A nanobody against a DUF3572 protein from Jannaschia

A histidine near the start of the chain marks our site on the target, a DUF3572 domain-containing protein from Jannaschia. Helices and short loops make up the surface around it. Every structure here is a prediction, and every verdict on binding is drawn from those predictions without measurement.

The target sequence: MTQDHAEVIALGALGWLAEADLLDTFMSATGAERDAIRAAAESPEFLGAVLDFALMDDTWVRGICDAQNLSYDSLLRARAALPGGDLPHWT

The starting nanobody: EVQLVESGGGLVQAGGSLRLFCAASGFTLGNYQVAWLRQAPGKRREWVALILKSGGTLYADSVKDRFTISRDNAKNTVSLQMNSLKPEDTAIYFCARPKNDDSLLWGQGTQVTVSS

Co-folded model of the target and the binder:
């Protein structure tokens, strides 16, 4: 999976979280501010953090993957293709 | 046969406008999120705009308020309206949707050239 493909997956995840009313939860969990999210969405590091957040909950993973017509492994592979992807996730 | 075809590219002067189209055949494009990406010579491919299956939209900061992505399910198309074009917007533009876990389905691309 290329980095540009992984970025598109992560952008779709960000959009899904916003529509599911999880963006406030994302901001609380990461310390991100709402105004900074638009500029940060161009950052592969930030998009990696979006996937880290989404991977915390199997229901969110299923919703994101269903919306993009992808298997569950796609989010994991997308995370690995973005900066910091070899690091363990916090549980 | 499952296909995406981009069109509407061309040569335009700075400050001008173009409308790109992404036409789908062999499947219903409205069932997929669709991205526009662009690649300039010597640069890596970058995302420009995204439209979700739900209709929600996301834009790169560099094109926000100048580009508008929209969907026409009756015509099975997605379009990119590009206003206030700059020489920096010169690139091959691709539309893409998910194909499988490892790949996107792309069209052939359409060239946009913005002269100063």
């Amino acid at each position: 999976m290329t980095q540009d493909h992984a970025e598109v997956i992560a952008l779709g995840a960000l959009g899904w979280l916003a529509e599911a009313d999880l963006l406030d939860t994302f901001m609380s969990a990461t310390g991100a501010e709402r105004d900074a999210i638009r500029a940060a969405a161009e950052s592969p590091e930030f998009l990696g953090a979006v996937l880290d957040f989404a991977l915390m909950d199997d229901t969110w993973v299923r919703g994101i993957c269903d919306a993009q017509n992808l298997s569950y492994d796609s989010l994991l592979r997308a995370r690995a293709a973005l900066p910091g992807g070899d690091l363990p996730h916090w549980t | 046969e499952v296909q995406l075809v981009e069109s509407g590219g061309g040569l335009v002067q700075a400050g001008g406008s173009l409308r790109l189209f992404c036409a789908a055949s062999g499947f219903t494009l409205g069932n997929y999120q669709v991205a526009w990406l662009r690649q300039a010579p010597g640069k890596r491919r970058e995302w420009v705009a995204l439209i979700l299956k739900s209709g929600g939209t996301l834009y790169a900061d560099s094109v926000k308020d100048r580009f508008t992505i929209s969907r026409d399910n009756a015509k099975n198309t997605v379009s990119l309206q590009m206003n206030s074009l700059k020489p920096e917007d010169t690139a091959i533009y691709f539309c893409a949707r998910p194909k499988n876990d490892d790949s996107l389905l792309w069209g052939q691309g359409t060239q946009v050239t913005v002269s100063s």

Numbering is sequential along each chain, with no antibody scheme. Each candidate is made from the current lead and compared with it.

1. In the starting design, binder Leu52 in CDR2 lies against target Gly15 and Glu19. What does Leu52Met do? Predicted binding is stronger, and this becomes the current lead. Methionine keeps both contacts, while binder Lys53 and Ser103 gain hydrogen bonds to target Asp66 and His5, respectively. An unbranched chain may settle more easily over the glycine.

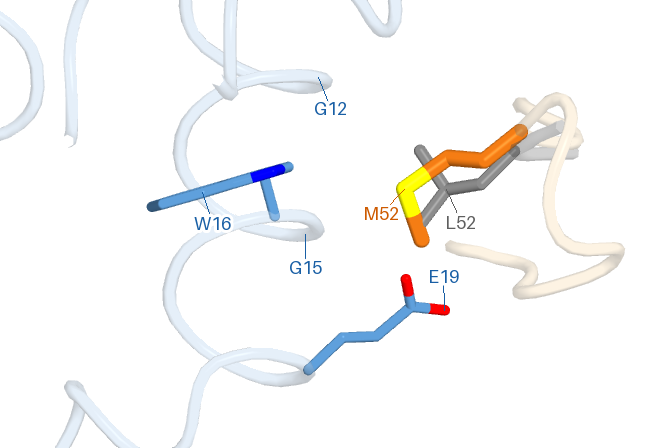
Leu52Met near target Gly15 and Glu19, with the old side chain gray, the new one orange and target residues blue. Each close-up shows one of several predicted models, with close polar atoms joined by dashes; only those that persist from model to model count as bonds in the text.

2. In CDR3, binder Ser103 makes a backbone hydrogen bond to target His5, and Leu104 rests on that histidine. How do Ser103Glu and Leu104Phe fare together? The predicted effect is positive, and both are carried forward. Glu103 only grazes His5, while Phe104 covers it and target Val8. Wider nonpolar contact could explain the gain, though the pairing obscures each mutation's share.

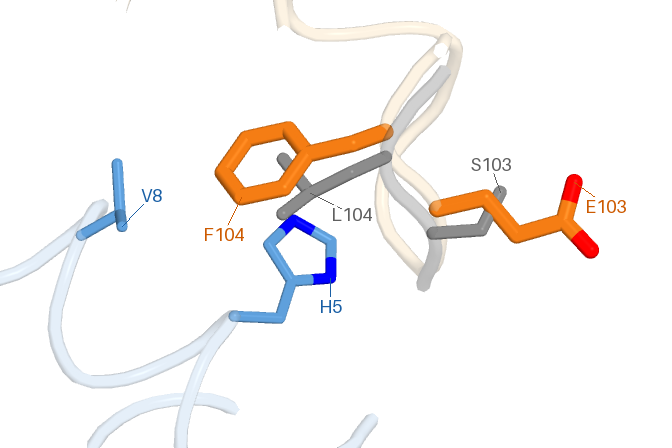
Ser103Glu and Leu104Phe beside target His5 and Val8.

3. Binder Glu103 scarcely reaches target His5, so what happens with Glu103Thr? Predicted affinity is about the same, and glutamate stays. Threonine restores the backbone hydrogen bond, which apparently counts for little.

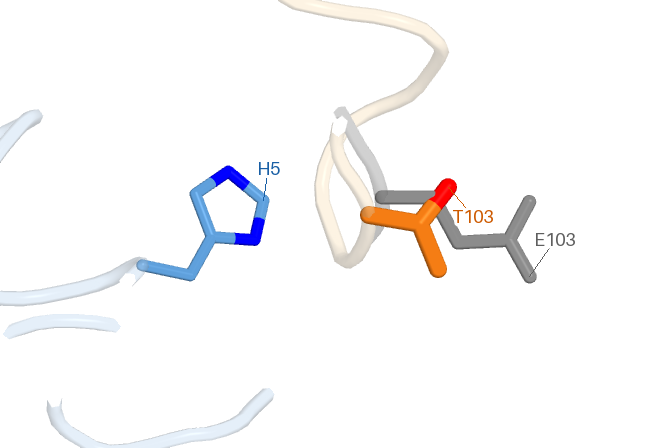
Glu103Thr beside target His5.

4. Binder Asp101 in CDR3 hydrogen-bonds to target Ser71 and Ser74 and presses against Arg77. What follows from Asp101Gly? The mutation is computed to be roughly neutral and is not kept. Glycine loses those bonds, but binder Gln33 and Lys99 form new ones to target Val8 and His5, perhaps in compensation.

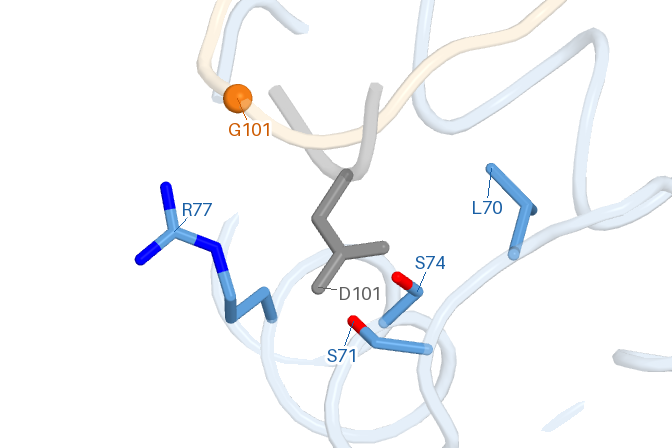
Asp101Gly near target Ser71, Ser74 and Arg77.

5. Binder Ser54 in CDR2 hydrogen-bonds to target Glu19. How does Ser54Thr compare? Predicted binding hardly moves, so serine remains. Threonine keeps the bond and adds some packing on Glu19, suggesting that either small hydroxyl side chain serves.

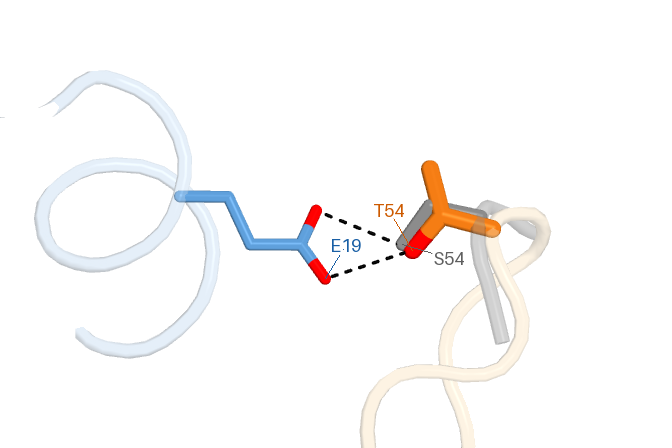
Ser54Thr beside target Glu19.

6. Binder Met52 spans target Gly15 and Glu19. What does Met52Leu do in the current lead? Predicted affinity is lower, and methionine stays. Leucine now touches only Gly15, and binder Leu58 loses target Leu11. As in the first candidate, the unbranched chain seems to fit better.

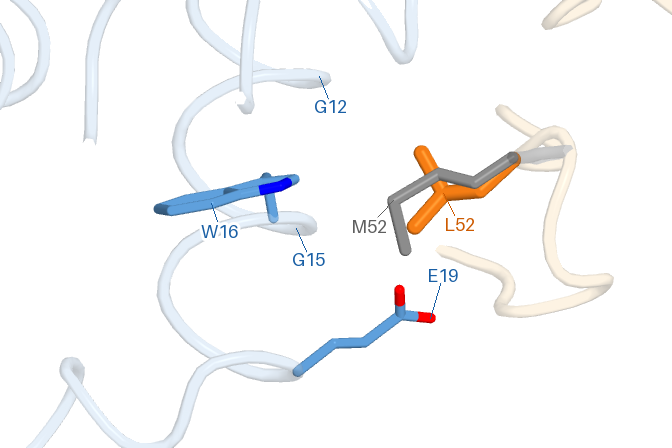
Met52Leu near target Gly15 and Glu19.

7. Binder Asn100 in CDR3 just brushes target His5 and Leu70. Does the charge from Asn100Asp matter? The predicted effect is negligible, and the current lead stands. Aspartate is equally peripheral, probably leaving its charge in solvent.

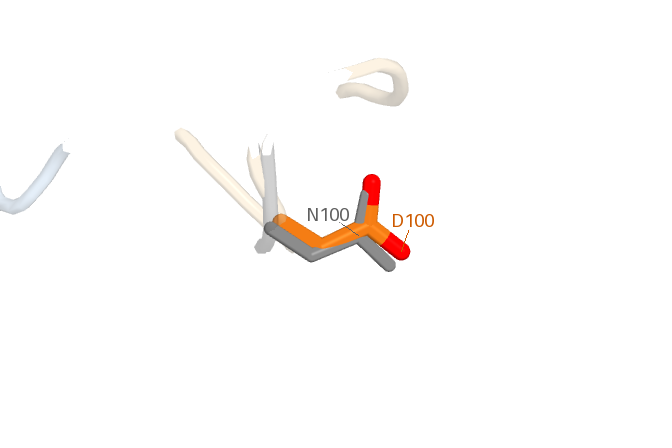
Asn100Asp, with no target residue close enough to be drawn.

8. Binder Leu58 in CDR2 sits on target Leu11, Leu14 and Gly15. What comes of the polar substitution Leu58Gln? Predicted binding is essentially unchanged, and leucine is retained. Glutamine touches only Leu11 but hydrogen-bonds to its backbone, which may offset the lost packing.

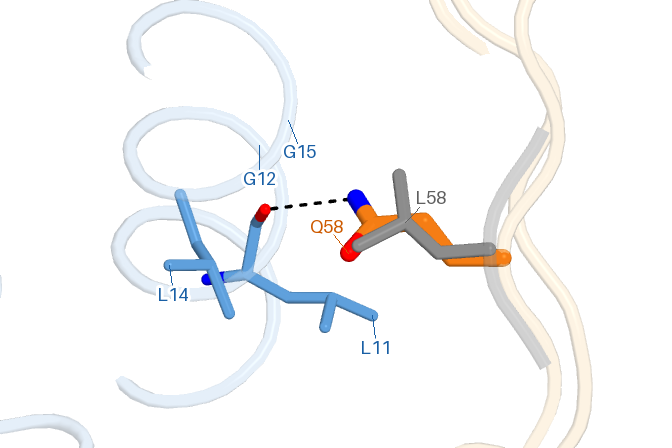
Leu58Gln near target Leu11, Leu14 and Gly15.

9. Binder Lys53 in CDR2 hydrogen-bonds to the backbone of target Asp66 and leans on Ala67. How does Lys53Asn fare? It is computed to be unfavorable and is dropped. Asparagine bonds to the Ala67 backbone instead. Lysine's reach to Asp66, or its positive charge near that acidic residue, may be what is missed.

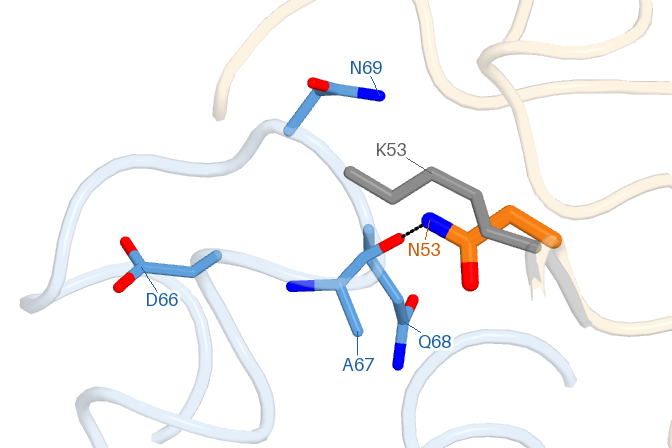
Lys53Asn near target Asp66 and Ala67.

10. Binder Met52 covers target Gly15 and Glu19, while binder Asp101 bonds to target Ser71 and Ser74. What about Met52Asn with Asp101Asn? Predicted affinity is far lower, and neither is kept. Asn52 trades its packing for a hydrogen bond to Glu19, and Asn101 has no lasting contact. Since glycine was tolerated at 101, position 52 is the likelier cause, though this pair cannot prove it.

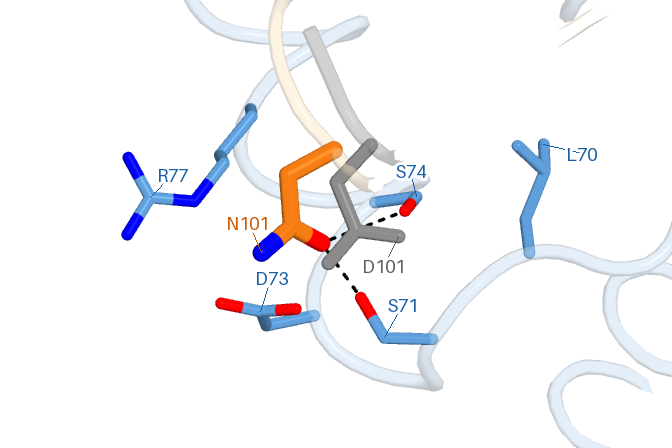
Asp101Asn near target Ser71, Ser74 and Arg77.

11. Binder Leu58 contacts target Leu11, Leu14 and Gly15, and binder Phe104 contacts target His5 and Val8. What happens when Leu58Tyr joins Phe104Val? The predicted effect is strongly negative, so both are discarded. The complex cannot be placed reliably, leaving no new contacts to interpret. Crowding at 58 or lost coverage at 104 are only guesses.

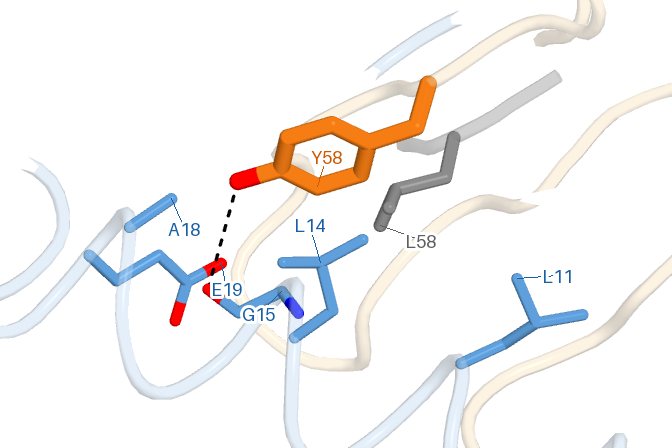
Leu58Tyr near target Leu11, Leu14 and Gly15.

12. Binder Met52 lies over target Gly15 and Glu19. What does the larger ring of Met52Trp bring? Predicted binding is much weaker, and the current lead holds. Tryptophan touches Gly15 and bonds to the backbone of target Leu11, but binder Lys53 loses target Asp66 and Ala67, and binder Leu58 loses Leu11. The bulk probably displaces CDR2.

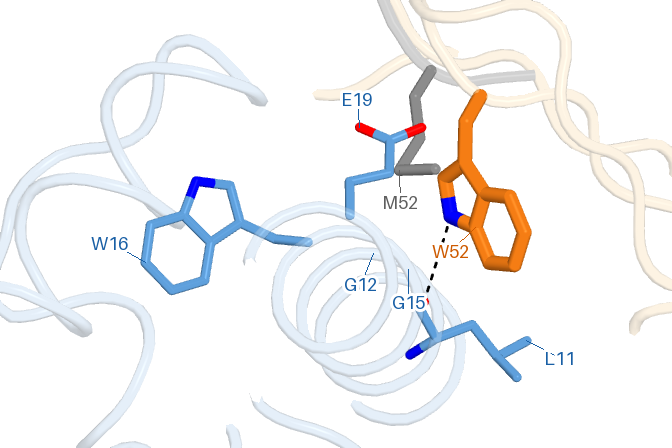
Met52Trp near target Leu11, Gly15 and Glu19.

13. Binder Gly56 in CDR2 makes only glancing contact with target Glu19. What does Gly56His change? Predicted affinity stays about level, and glycine remains. Histidine rests on Glu19 and binder Met52 reaches target Trp16, so there seems to be room here but little to gain.

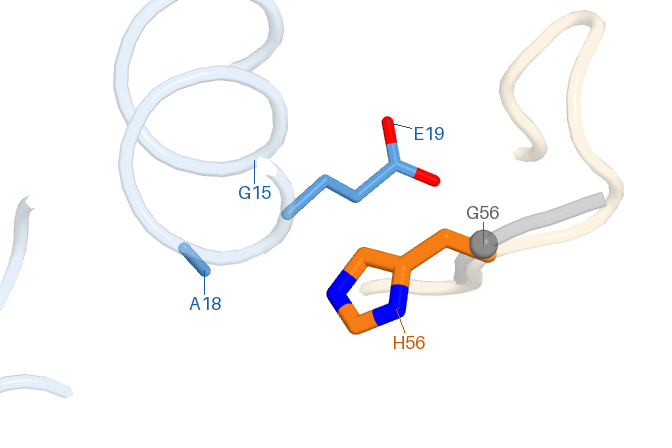
Gly56His near target Ala18 and Glu19.

14. Binder Leu50 in CDR2 touches target Leu11, and binder Asp101 bonds to target Ser71 and Ser74. How do Leu50Tyr and Asp101Ser perform? The pair is computed to be highly unfavorable and is set aside. Tyr50 spreads over target Val8, Leu11 and Gly12, Ser101 makes only a backbone bond to Ser74, and binder Lys53 loses its bond to target Asp66. The ring may wedge the surfaces apart, but its effect is not isolated.

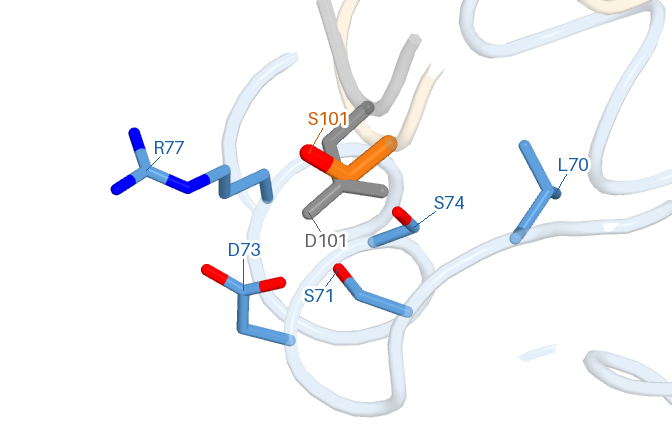
Asp101Ser near target Ser71, Ser74 and Arg77.

15. Binder Lys53 meets target Asp66 and Ala67. What is the effect of the nonpolar Lys53Leu? Predicted binding is weaker, so lysine stays. Leucine preserves the Ala67 contact but cannot bond to Asp66, suggesting that packing alone is insufficient.

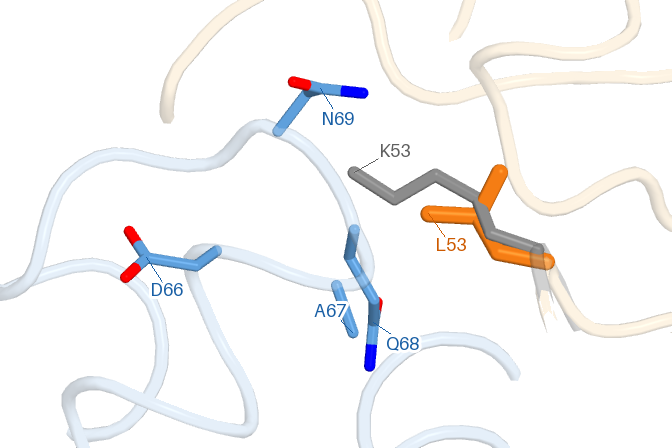
Lys53Leu near target Asp66 and Ala67.

16. And what if binder Lys53, with those same contacts, becomes a polar ring through Lys53His? The predicted effect is negative, and the mutation is not adopted. Histidine hardly reaches target Ala67 and, like asparagine and leucine, misses the Asp66 bond. Length and charge again look important.

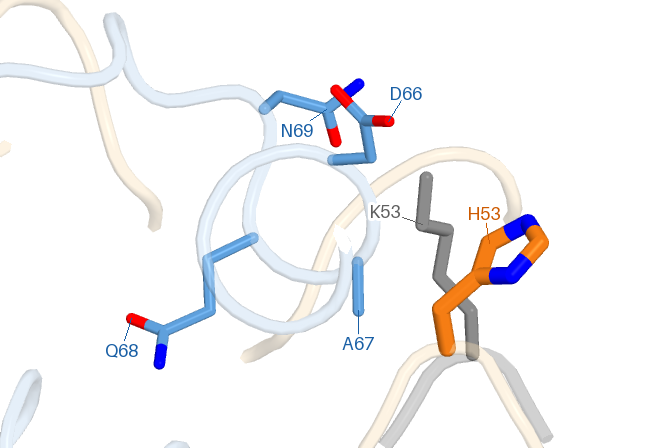
Lys53His near target Asp66 and Ala67.

17. Binder Met52 rests on target Gly15 and Glu19. How does the smaller Met52Ser do? Predicted affinity falls sharply, and methionine is retained. Serine only skims Glu19, and binder Leu58 also loses Gly15, probably leaving that stretch of helix uncovered.

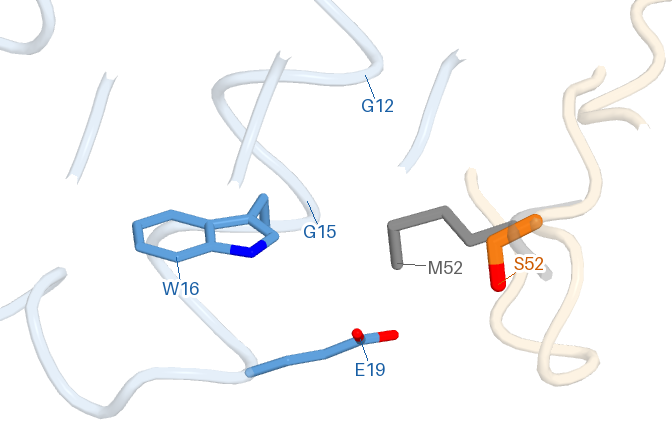
Met52Ser near target Gly15 and Glu19.

18. Binder Pro98 in CDR3 lightly touches target Gln68 and Leu70. What does Pro98Asn do? Predicted binding is stronger, making this the current lead. Asparagine hydrogen-bonds to target His5 and the Gln68 backbone, and lies against Leu70. Its amide likely satisfies polar groups that proline could not.

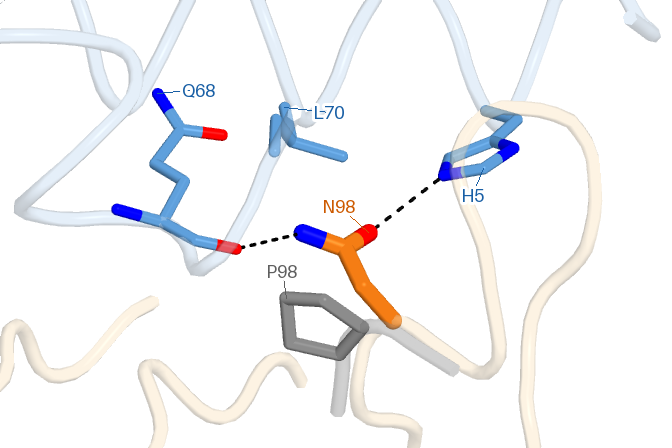
Pro98Asn among target His5, Gln68 and Leu70.

19. Binder Ala35 in CDR1 sits against target Val8. What comes of Ala35Asn? It is computed to be favorable and is kept. Asparagine itself scarcely touches Val8, but binder Trp47 now does, and binder Asn31 gains a backbone bond to target Asn69. Other contacts disappear, including binder Gln33's bond to target Gln68, so the contacts do not clearly explain the gain.

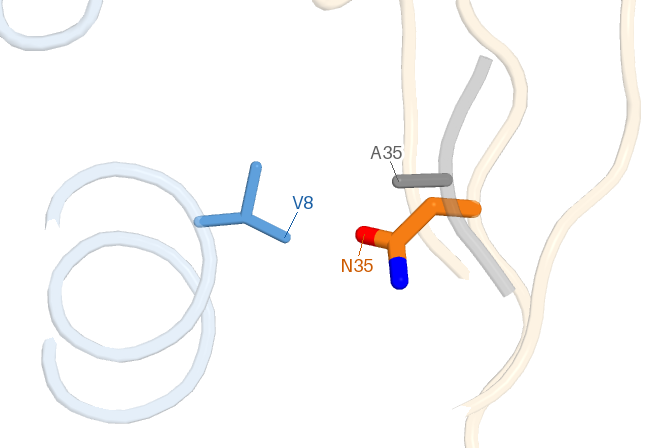
Ala35Asn beside target Val8.

The best design carries Ala35Asn, Leu52Met, Pro98Asn, Ser103Glu and Leu104Phe. Its predicted binding is far stronger than that of the start, and its interface is modelled with confidence.

Its sequence: EVQLVESGGGLVQAGGSLRLFCAASGFTLGNYQVNWLRQAPGKRREWVALIMKSGGTLYADSVKDRFTISRDNAKNTVSLQMNSLKPEDTAIYFCARNKNDDEFLWGQGTQVTVSS

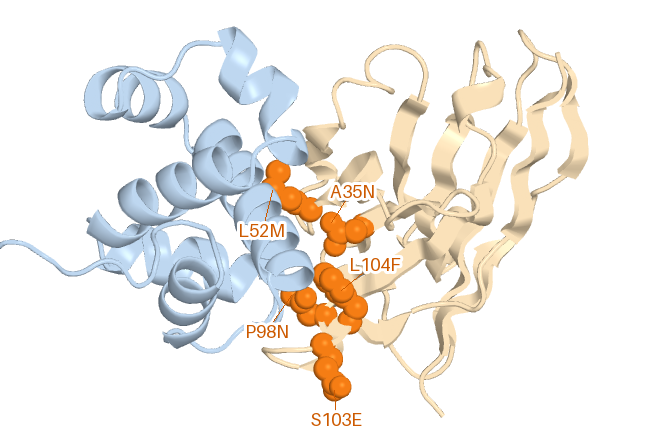
The whole final complex, with the target pale blue, the binder pale orange and side chains that differ from the start as orange spheres.

So what does this target want from a binder? The predictions favor nonpolar cover along the helix bearing target His5, Val8, Leu11 and Gly15, supplied by binder Trp47, Leu50, Met52, Leu58 and Phe104. Position 52 does best with a flexible, unbranched, nonpolar chain, while 58 also accepts glutamine.

Around that patch, the predictions favor binder Lys53 reaching the backbone of target Asp66, a small hydroxyl at binder 54 for target Glu19, and binder Asn98 bonding to the backbone of target Gln68. Asparagine is also preferred to alanine at binder 35, for unclear reasons. Binder Asp101 and Asp102 engage target Ser71, Ser74 and Arg77, although glycine can replace Asp101. Binder positions 56, 100 and 103 tolerate the alternatives tried.

The predictions argue against a tiny or bulky residue at binder 52 and against shorter, uncharged replacements for binder Lys53. Tyrosine at binder 50 or 58 and valine at 104 also deserve caution, though each appears only alongside another mutation.